The binder covered a patch of the target where a short helix lay beside several strands and loops, with hydrophobic side chains among charged ones. The target was a peptidase A2 domain-containing protein from the DPANN group, possibly a single domain of it, and the binder was a nanobody. All structures and outcomes here were computed predictions, with nothing measured in an assay.

Target sequence: MTISFRYKGVRRPDGTIVKTPSIPLILIGKETFETIGLLDSGADISAIPKSIAEILGLNLEGEITFAYGIGGKVKSVESTVKILIQKGHEKYSFSIPVKVILDDYDFPILLGRAGFFDKFVITFDQENERISLKRRAEK

Starting nanobody: EVQLVESGGGLVQTGDSLRLSCAASGSTSDIIVMAWFRQAPGKQRELVARVADESSPRYADFAKVRFTISRDTAKQTVYLQMSSLRPEDTAVYYCAVFDRIGLYWGQGTQVTVSS

Folding the sequences together gives this model.
Amino acid sequence: MTISFRYKGVRRPDGTIVKTPSIPLILIGKETFETIGLLDSGADISAIPKSIAEILGLNLEGEITFAYGIGGKVKSVESTVKILIQKGHEKYSFSIPVKVILDDYDFPILLGRAGFFDKFVITFDQENERISLKRRAEK
Amino acid sequence: EVQLVESGGGLVQTGDSLRLSCAASGSTSDIIVMAWFRQAPGKQRELVARVADESSPRYADFAKVRFTISRDTAKQTVYLQMSSLRPEDTAVYYCAVFDRIGLYWGQGTQVTVSS
Repeated sequence: MTISFRYKGVRRPDGTIVKTPSIPLILIGKETFETIGLLDSGADISAIPKSIAEILGLNLEGEITFAYGIGGKVKSVESTVKILIQKGHEKYSFSIPVKVILDDYDFPILLGRAGFFDKFVITFDQENERISLKRRAEK
Repeated sequence: EVQLVESGGGLVQTGDSLRLSCAASGSTSDIIVMAWFRQAPGKQRELVARVADESSPRYADFAKVRFTISRDTAKQTVYLQMSSLRPEDTAVYYCAVFDRIGLYWGQGTQVTVSS
């Protein structure tokens, strides 16, 4: 079976609204939270801002690593998070690796390739602003 | 949209208590979590405490003993009761709310603890 979602509009800091290929998901830790994750095929690993990770109670105790961007290097820590994606009677639950970005700015939760794209055949239909996830069979 | 109004900051002495308040208004029906963060001079913003509906409050390690977060869901207001304040608690304290999509931030209220 295939789960399908419409793109969601988000407001940029400049006031414009942009529809993004984001999907609803539930993050499962000590508590559960309904949220939205942006599918990012350009990201090797999923990313969560520090403030959101702190609110979710993710484990931030780990080896600090660095990622490099235009403004220099950014500290991160690796963690894992259990997620649930559901619509109707379709449910998919699994853990994914994440990087928690330790800088003081917010960005949407990014769903990257490792642990996520491996589990689905993902179709981006830009004209219809729709994302489809078809679960791959587990071995 | 959510608007956040913080109050209760000020200058106090070591050992004093202080109560911060933050009222949320606007589109508040989708608020899942209300939280307090703080940012001390030269440091990154850090979570102090958070509370969700029907969940036990959660605290950063430094806040577990001395601070209490509470929420009045009818008023959509979150409080932070701070006790036994120390100079290292000096920071701008930010109210934050989390809906399904992301965080909204208040403008912050200054707490200064002198010796």

Numbering ran sequentially along each chain, not by an antibody scheme. Target residues are labelled as such, and all others belong to the nanobody.

At the start, Val33, Phe37, Phe98 and Leu103 together covered target Phe33 and the helix bearing target Ser51, Ile52 and Ile55. Framework residues Gln44, Arg45 and Trp105 hydrogen-bonded to the loop around target Asp104. Each candidate added mutations to the running best, initially this design.

The first candidate had glutamine in place of Ile32 in CDR1 and isoleucine in place of Ser55 in CDR2, and came out ahead in the prediction. Gln32 kept the contact with target Phe33 and added a hydrogen bond to the backbone of target Glu34, which isoleucine's side chain cannot make. Ile55 rested against target Glu31, which serine had only grazed. Both mutations entered the running best.

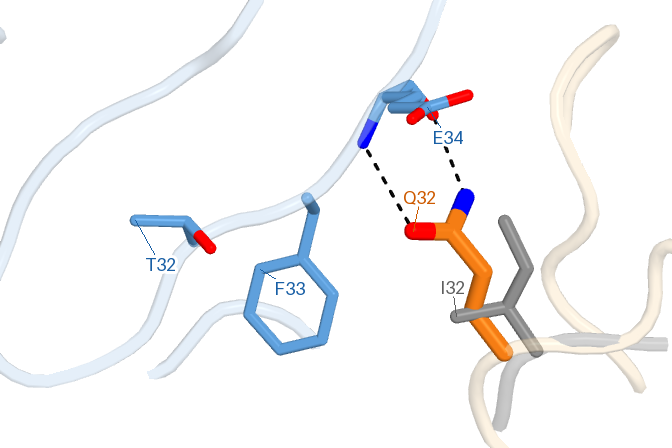
Glutamine in place of Ile32 near target Phe33 and Glu34, with the old side chain gray, the new one orange and target residues blue. Dashes in these pictures mark polar contacts in a single prediction; only those that persist from model to model count as bonds in the text.

With tyrosine in place of both Gln32 and Arg58, and tryptophan in place of Tyr104, the next candidate was expected to be a much weaker binder. No reliable pose emerged. Losing glutamine's hydrogen bond or crowding the interface with rings may have contributed.

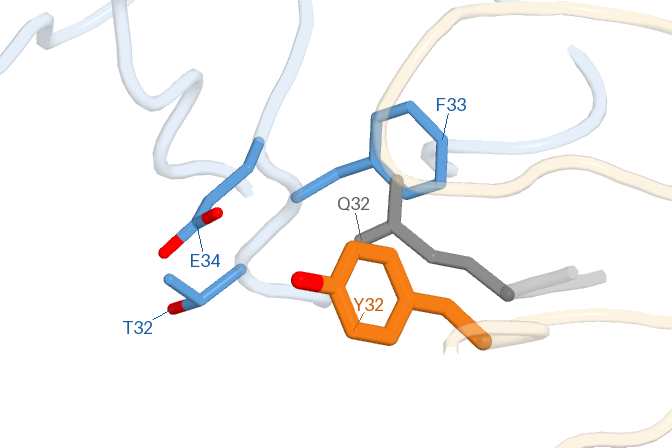
Tyrosine in place of Gln32, near target Thr32, Phe33 and Glu34.

Glycine in place of Ile55, with valine in place of Phe98 in CDR3, left the prediction about level. Gly55 lost target Glu31, and Val98 traded the helix for target Phe33. Neither larger side chain seemed essential, though the running best retained both.

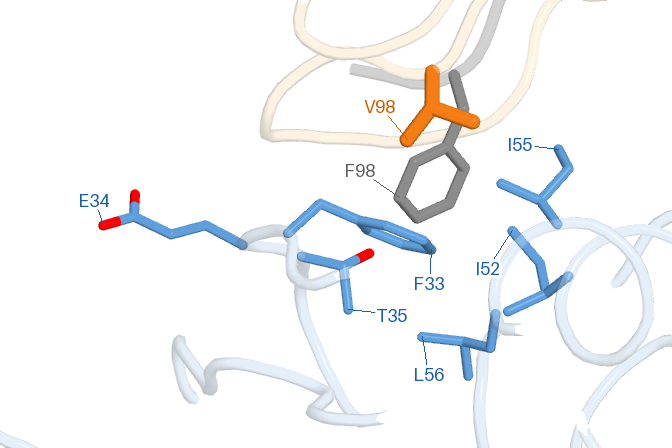
Valine in place of Phe98, among target Phe33, Ile52, Ile55 and Leu56.

A candidate with aspartate in place of Arg50, threonine in place of Arg58 and leucine in place of Arg100 fell far behind in the prediction. Its placement was too uncertain to read contacts from. Arg50 had formed a salt bridge with target Glu31, which aspartate would plausibly repel.

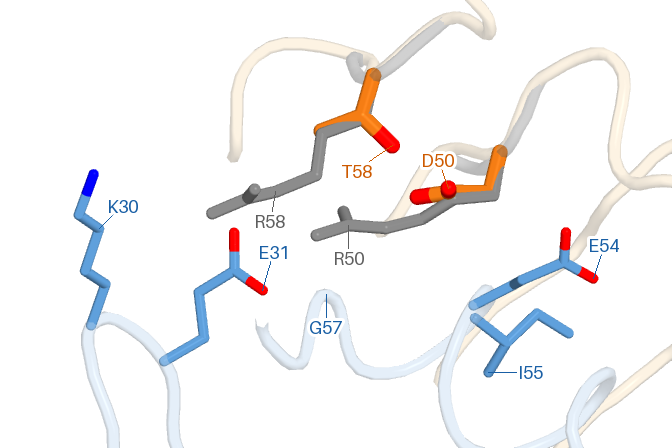
Aspartate in place of Arg50 and threonine in place of Arg58, overlaid on the earlier pose near target Lys30, Glu31 and Ile55.

Isoleucine in place of Val33 and lysine in place of Arg50 gave a weaker expected binder. Ile33 lost target Phe33. Lys50 still hydrogen-bonded to the backbone of target Ile55 but missed the salt bridge, suggesting that positive charge alone could not replace arginine's reach and broad tip.

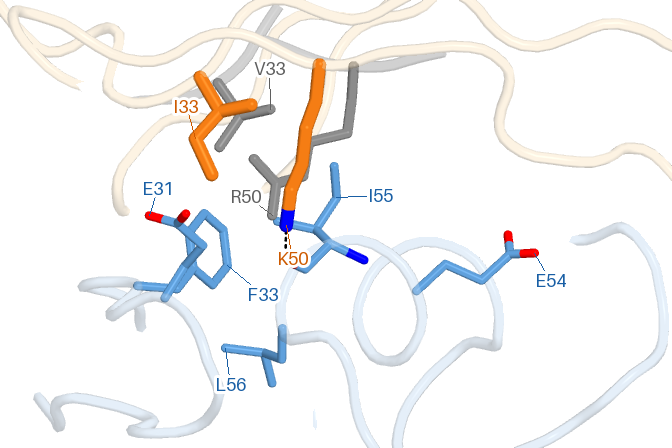
Lysine in place of Arg50 and isoleucine in place of Val33, near target Glu31, Phe33 and Ile55.

Next came leucine in place of Phe98, phenylalanine in place of Ile101 and leucine in place of Tyr104, which together came out ahead in the prediction. Ile101 had touched target Val10, whereas Phe101 spread across target Gly9, Arg11 and Ile17. The backbones of Phe101 and Gly102 now hydrogen-bonded to target Arg11. Leu104 kept tyrosine's contact with that arginine, while Leu98 had no consistent partner. A better-seated CDR3 probably explained the gain, and this became the running best.

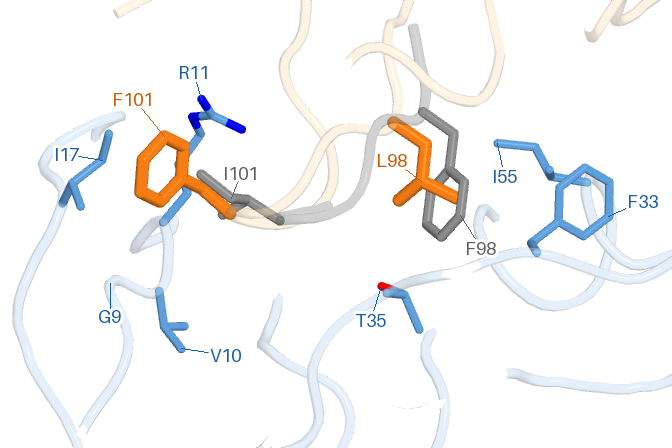
Phenylalanine in place of Ile101 and leucine in place of Phe98, with target Gly9, Arg11, Ile17 and Phe33.

A much weaker binder was predicted with valine in place of both Ile55 and Leu98, and alanine in place of Gly102. Val98 gained target Phe33 and Ile55, but Val55 scarcely reached target Glu31, and positions 101 and 102 lost their backbone bonds to target Arg11. The loop may have needed glycine's flexibility.

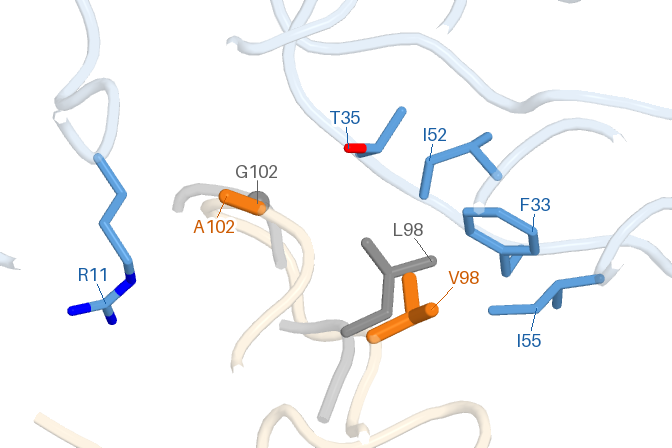
Valine in place of Leu98 and alanine in place of Gly102, near target Arg11, Phe33 and Ile55.

Tryptophan in place of both Ala52 and Asp99, with isoleucine in place of Arg58, also finished far behind in the prediction. Trp52 found new contacts with target Glu31, Thr32 and Ile55. However, Asp99's salt bridge to target Arg11 disappeared, as did those from Arg50 and Arg58 to target Glu31. The added packing apparently could not repay those losses.

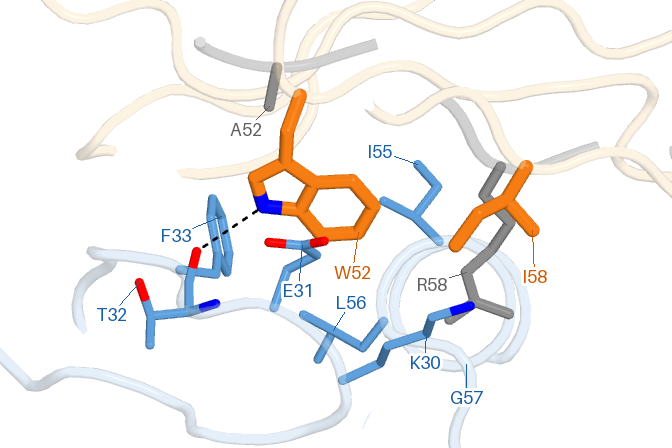
Tryptophan in place of Ala52 and isoleucine in place of Arg58, near target Lys30, Glu31 and Thr32.

The candidate carrying aspartate in place of Ser56 and tyrosine in place of Leu104 was expected to bind more weakly. Asp56 brought negative charge to the fringe of target Glu31. Tyr104 still met target Arg11, but Phe101 slipped off target Gly9 and Arg11, perhaps displaced by the larger ring.

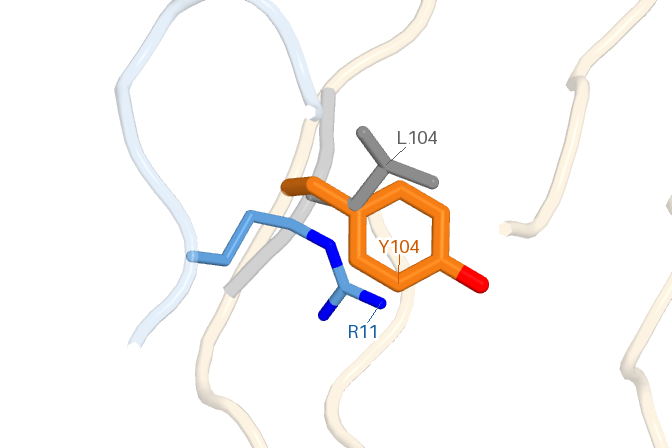
Tyrosine in place of Leu104, beside target Arg11.

The prediction hardly moved with tyrosine in place of Ile55, methionine in place of Phe101 and glutamate in place of Leu103. Tyr55 added a hydrogen bond to the backbone of target Thr32, and Glu103 added one to target Ser51. Met101 preserved the packing on target Arg11 and Ile17 and the backbone bond, so an aromatic ring seemed optional. The running best stood.

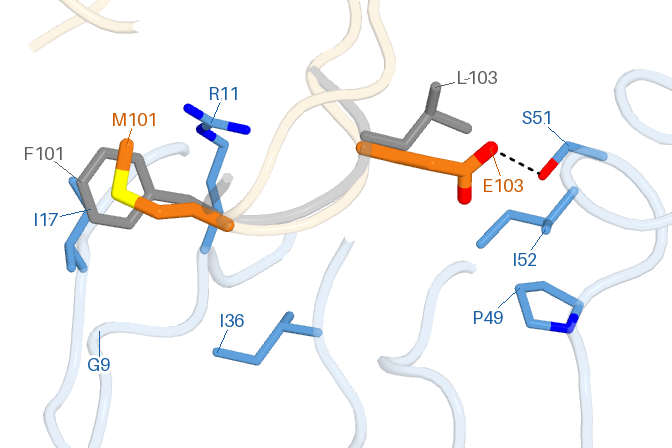
Methionine in place of Phe101 and glutamate in place of Leu103, near target Arg11, Ile17 and Ser51.

Leucine in place of both Arg100 and Phe101, plus glutamate in place of Gly102, put the next candidate far behind in the prediction. Leu100 bonded backbone to backbone with target Ile36, and Glu102 formed a salt bridge with target Arg11. Yet Leu101 lost target Arg11 and Ile17, and the loop's backbone bonds to that arginine vanished. Those anchors probably mattered more than the new charge pair.

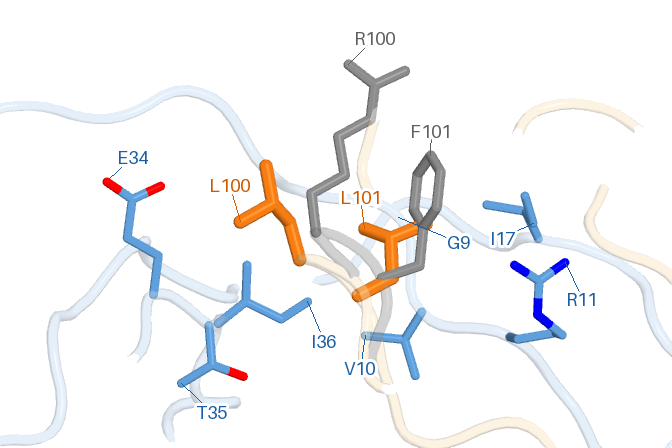
Leucine in place of both Phe101 and Arg100, near target Arg11, Ile17, Glu34 and Ile36.

Leucine in place of Ile55, with tyrosine in place of both Arg58 and Leu104, was expected to weaken binding greatly. Neither Leu55 nor Tyr58 held on to the target, so the salt bridge from position 58 to target Glu31 was gone. Tyr104 stayed against target Arg11, but Gly102 lost its bond there.

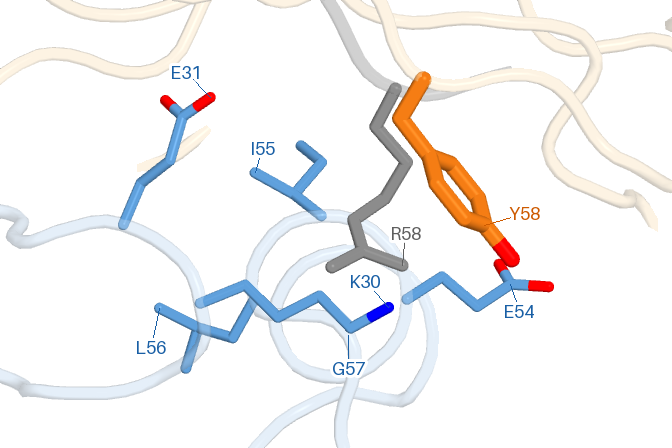
Tyrosine in place of Arg58, near target Lys30, Glu31 and Gly57.

Tyrosine in place of Arg58, paired with isoleucine in place of Arg100, came out behind in the prediction. Tyr58 again lacked a steady partner. Ile100 only brushed the strand from target Glu34 to Ile36, where arginine had also done little, so the missing salt bridge was the likelier cause.

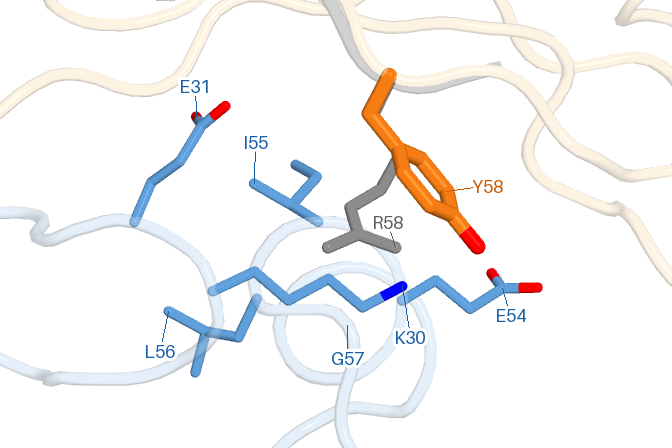
Tyrosine in place of Arg58, with target Lys30, Glu31 and Ile55.

Asparagine in place of Ala52 and tyrosine in place of Leu104 yielded a weaker predicted binder. Position 52 exchanged a faint contact with target Phe33 for one with target Glu31, and Tyr104 met target Arg11 as leucine had. The contacts offered no clear explanation.

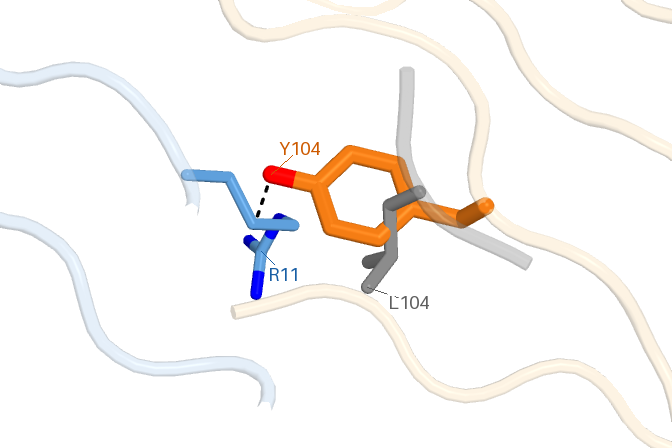
Tyrosine in place of Leu104, next to target Arg11.

With methionine in place of Arg58 and tyrosine in place of Leu104, the candidate trailed in the prediction. Met58 lay against target Ile55 and Gly57 but could not pair with target Glu31. Tyr104 again touched target Arg11. Both kinds of change had accompanied earlier setbacks, so either could have contributed.

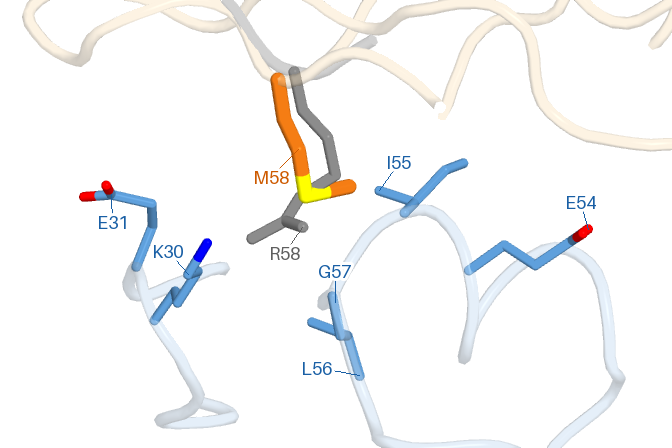
Methionine in place of Arg58, near target Glu31, Ile55 and Gly57.

Lysine in place of Asp30, asparagine in place of Ala52 and isoleucine in place of Arg100 produced a stronger expected binder. Lys30, like aspartate, made no lasting contact, and Asn52 only skimmed target Glu31. Ile100 settled along target Glu34, Thr35 and Ile36, hydrogen-bonding through its backbone to the latter two. Isoleucine favors extended backbones, which may have helped. Still, Ile100 and Asn52 had each appeared in candidates that fell behind, so credit belonged to the combination, which was carried forward.

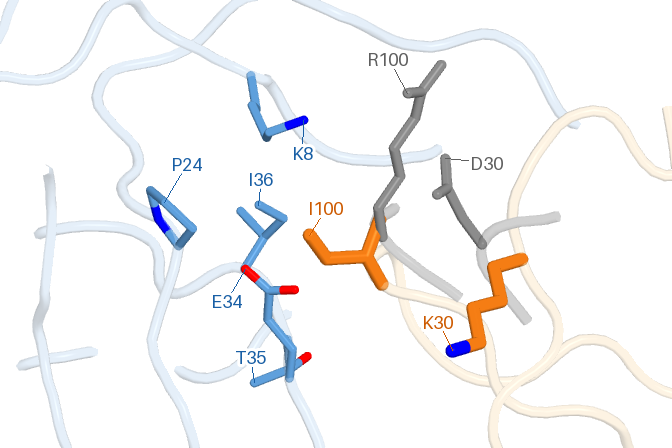
Isoleucine in place of Arg100 and lysine in place of Asp30, with target Lys8, Glu34, Thr35 and Ile36.

That candidate was the best overall, far ahead of the starting design in the prediction and with a confidently modelled interface.

Final nanobody: EVQLVESGGGLVQTGDSLRLSCAASGSTSKIQVMAWFRQAPGKQRELVARVNDEISPRYADFAKVRFTISRDTAKQTVYLQMSSLRPEDTAVYYCAVLDIFGLLWGQGTQVTVSS

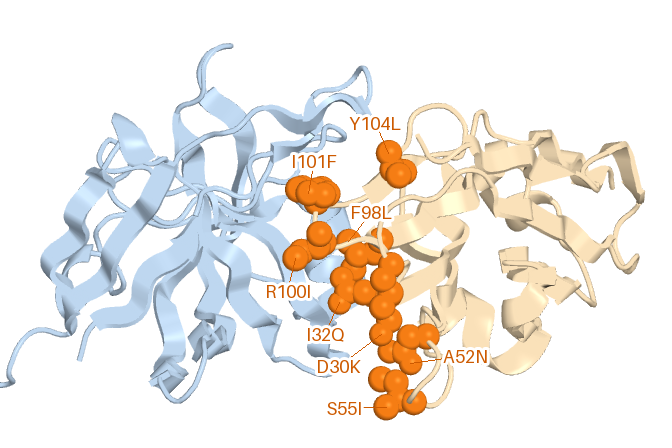
The whole final complex, with the target pale blue, the binder pale orange and side chains that differ from the start as orange spheres.

The predictions favored a binder that covered target Phe33 and the helix with hydrophobic side chains at positions 33, 37, 47, 98 and 103, although glutamate was tolerated at 103. Gln44, Arg45 and Trp105, never varied, held the loop around target Asp104. Along the strand from target Glu34 to Ile36, the favored design used the amide of Gln32 and the backbone of Ile100.

Around target Arg11, the predictions favored aspartate at 99, phenylalanine or methionine at 101, glycine at 102 and leucine at 104. At target Glu31 they favored arginine at both 50 and 58, despite the like charge of nearby target Lys30. The changes to avoid were replacing either arginine, giving position 102 a side chain, restoring tyrosine at 104 and putting acidic residues near target Glu31. Because mutations always came in groups, these preferences remained inferences from recurring patterns.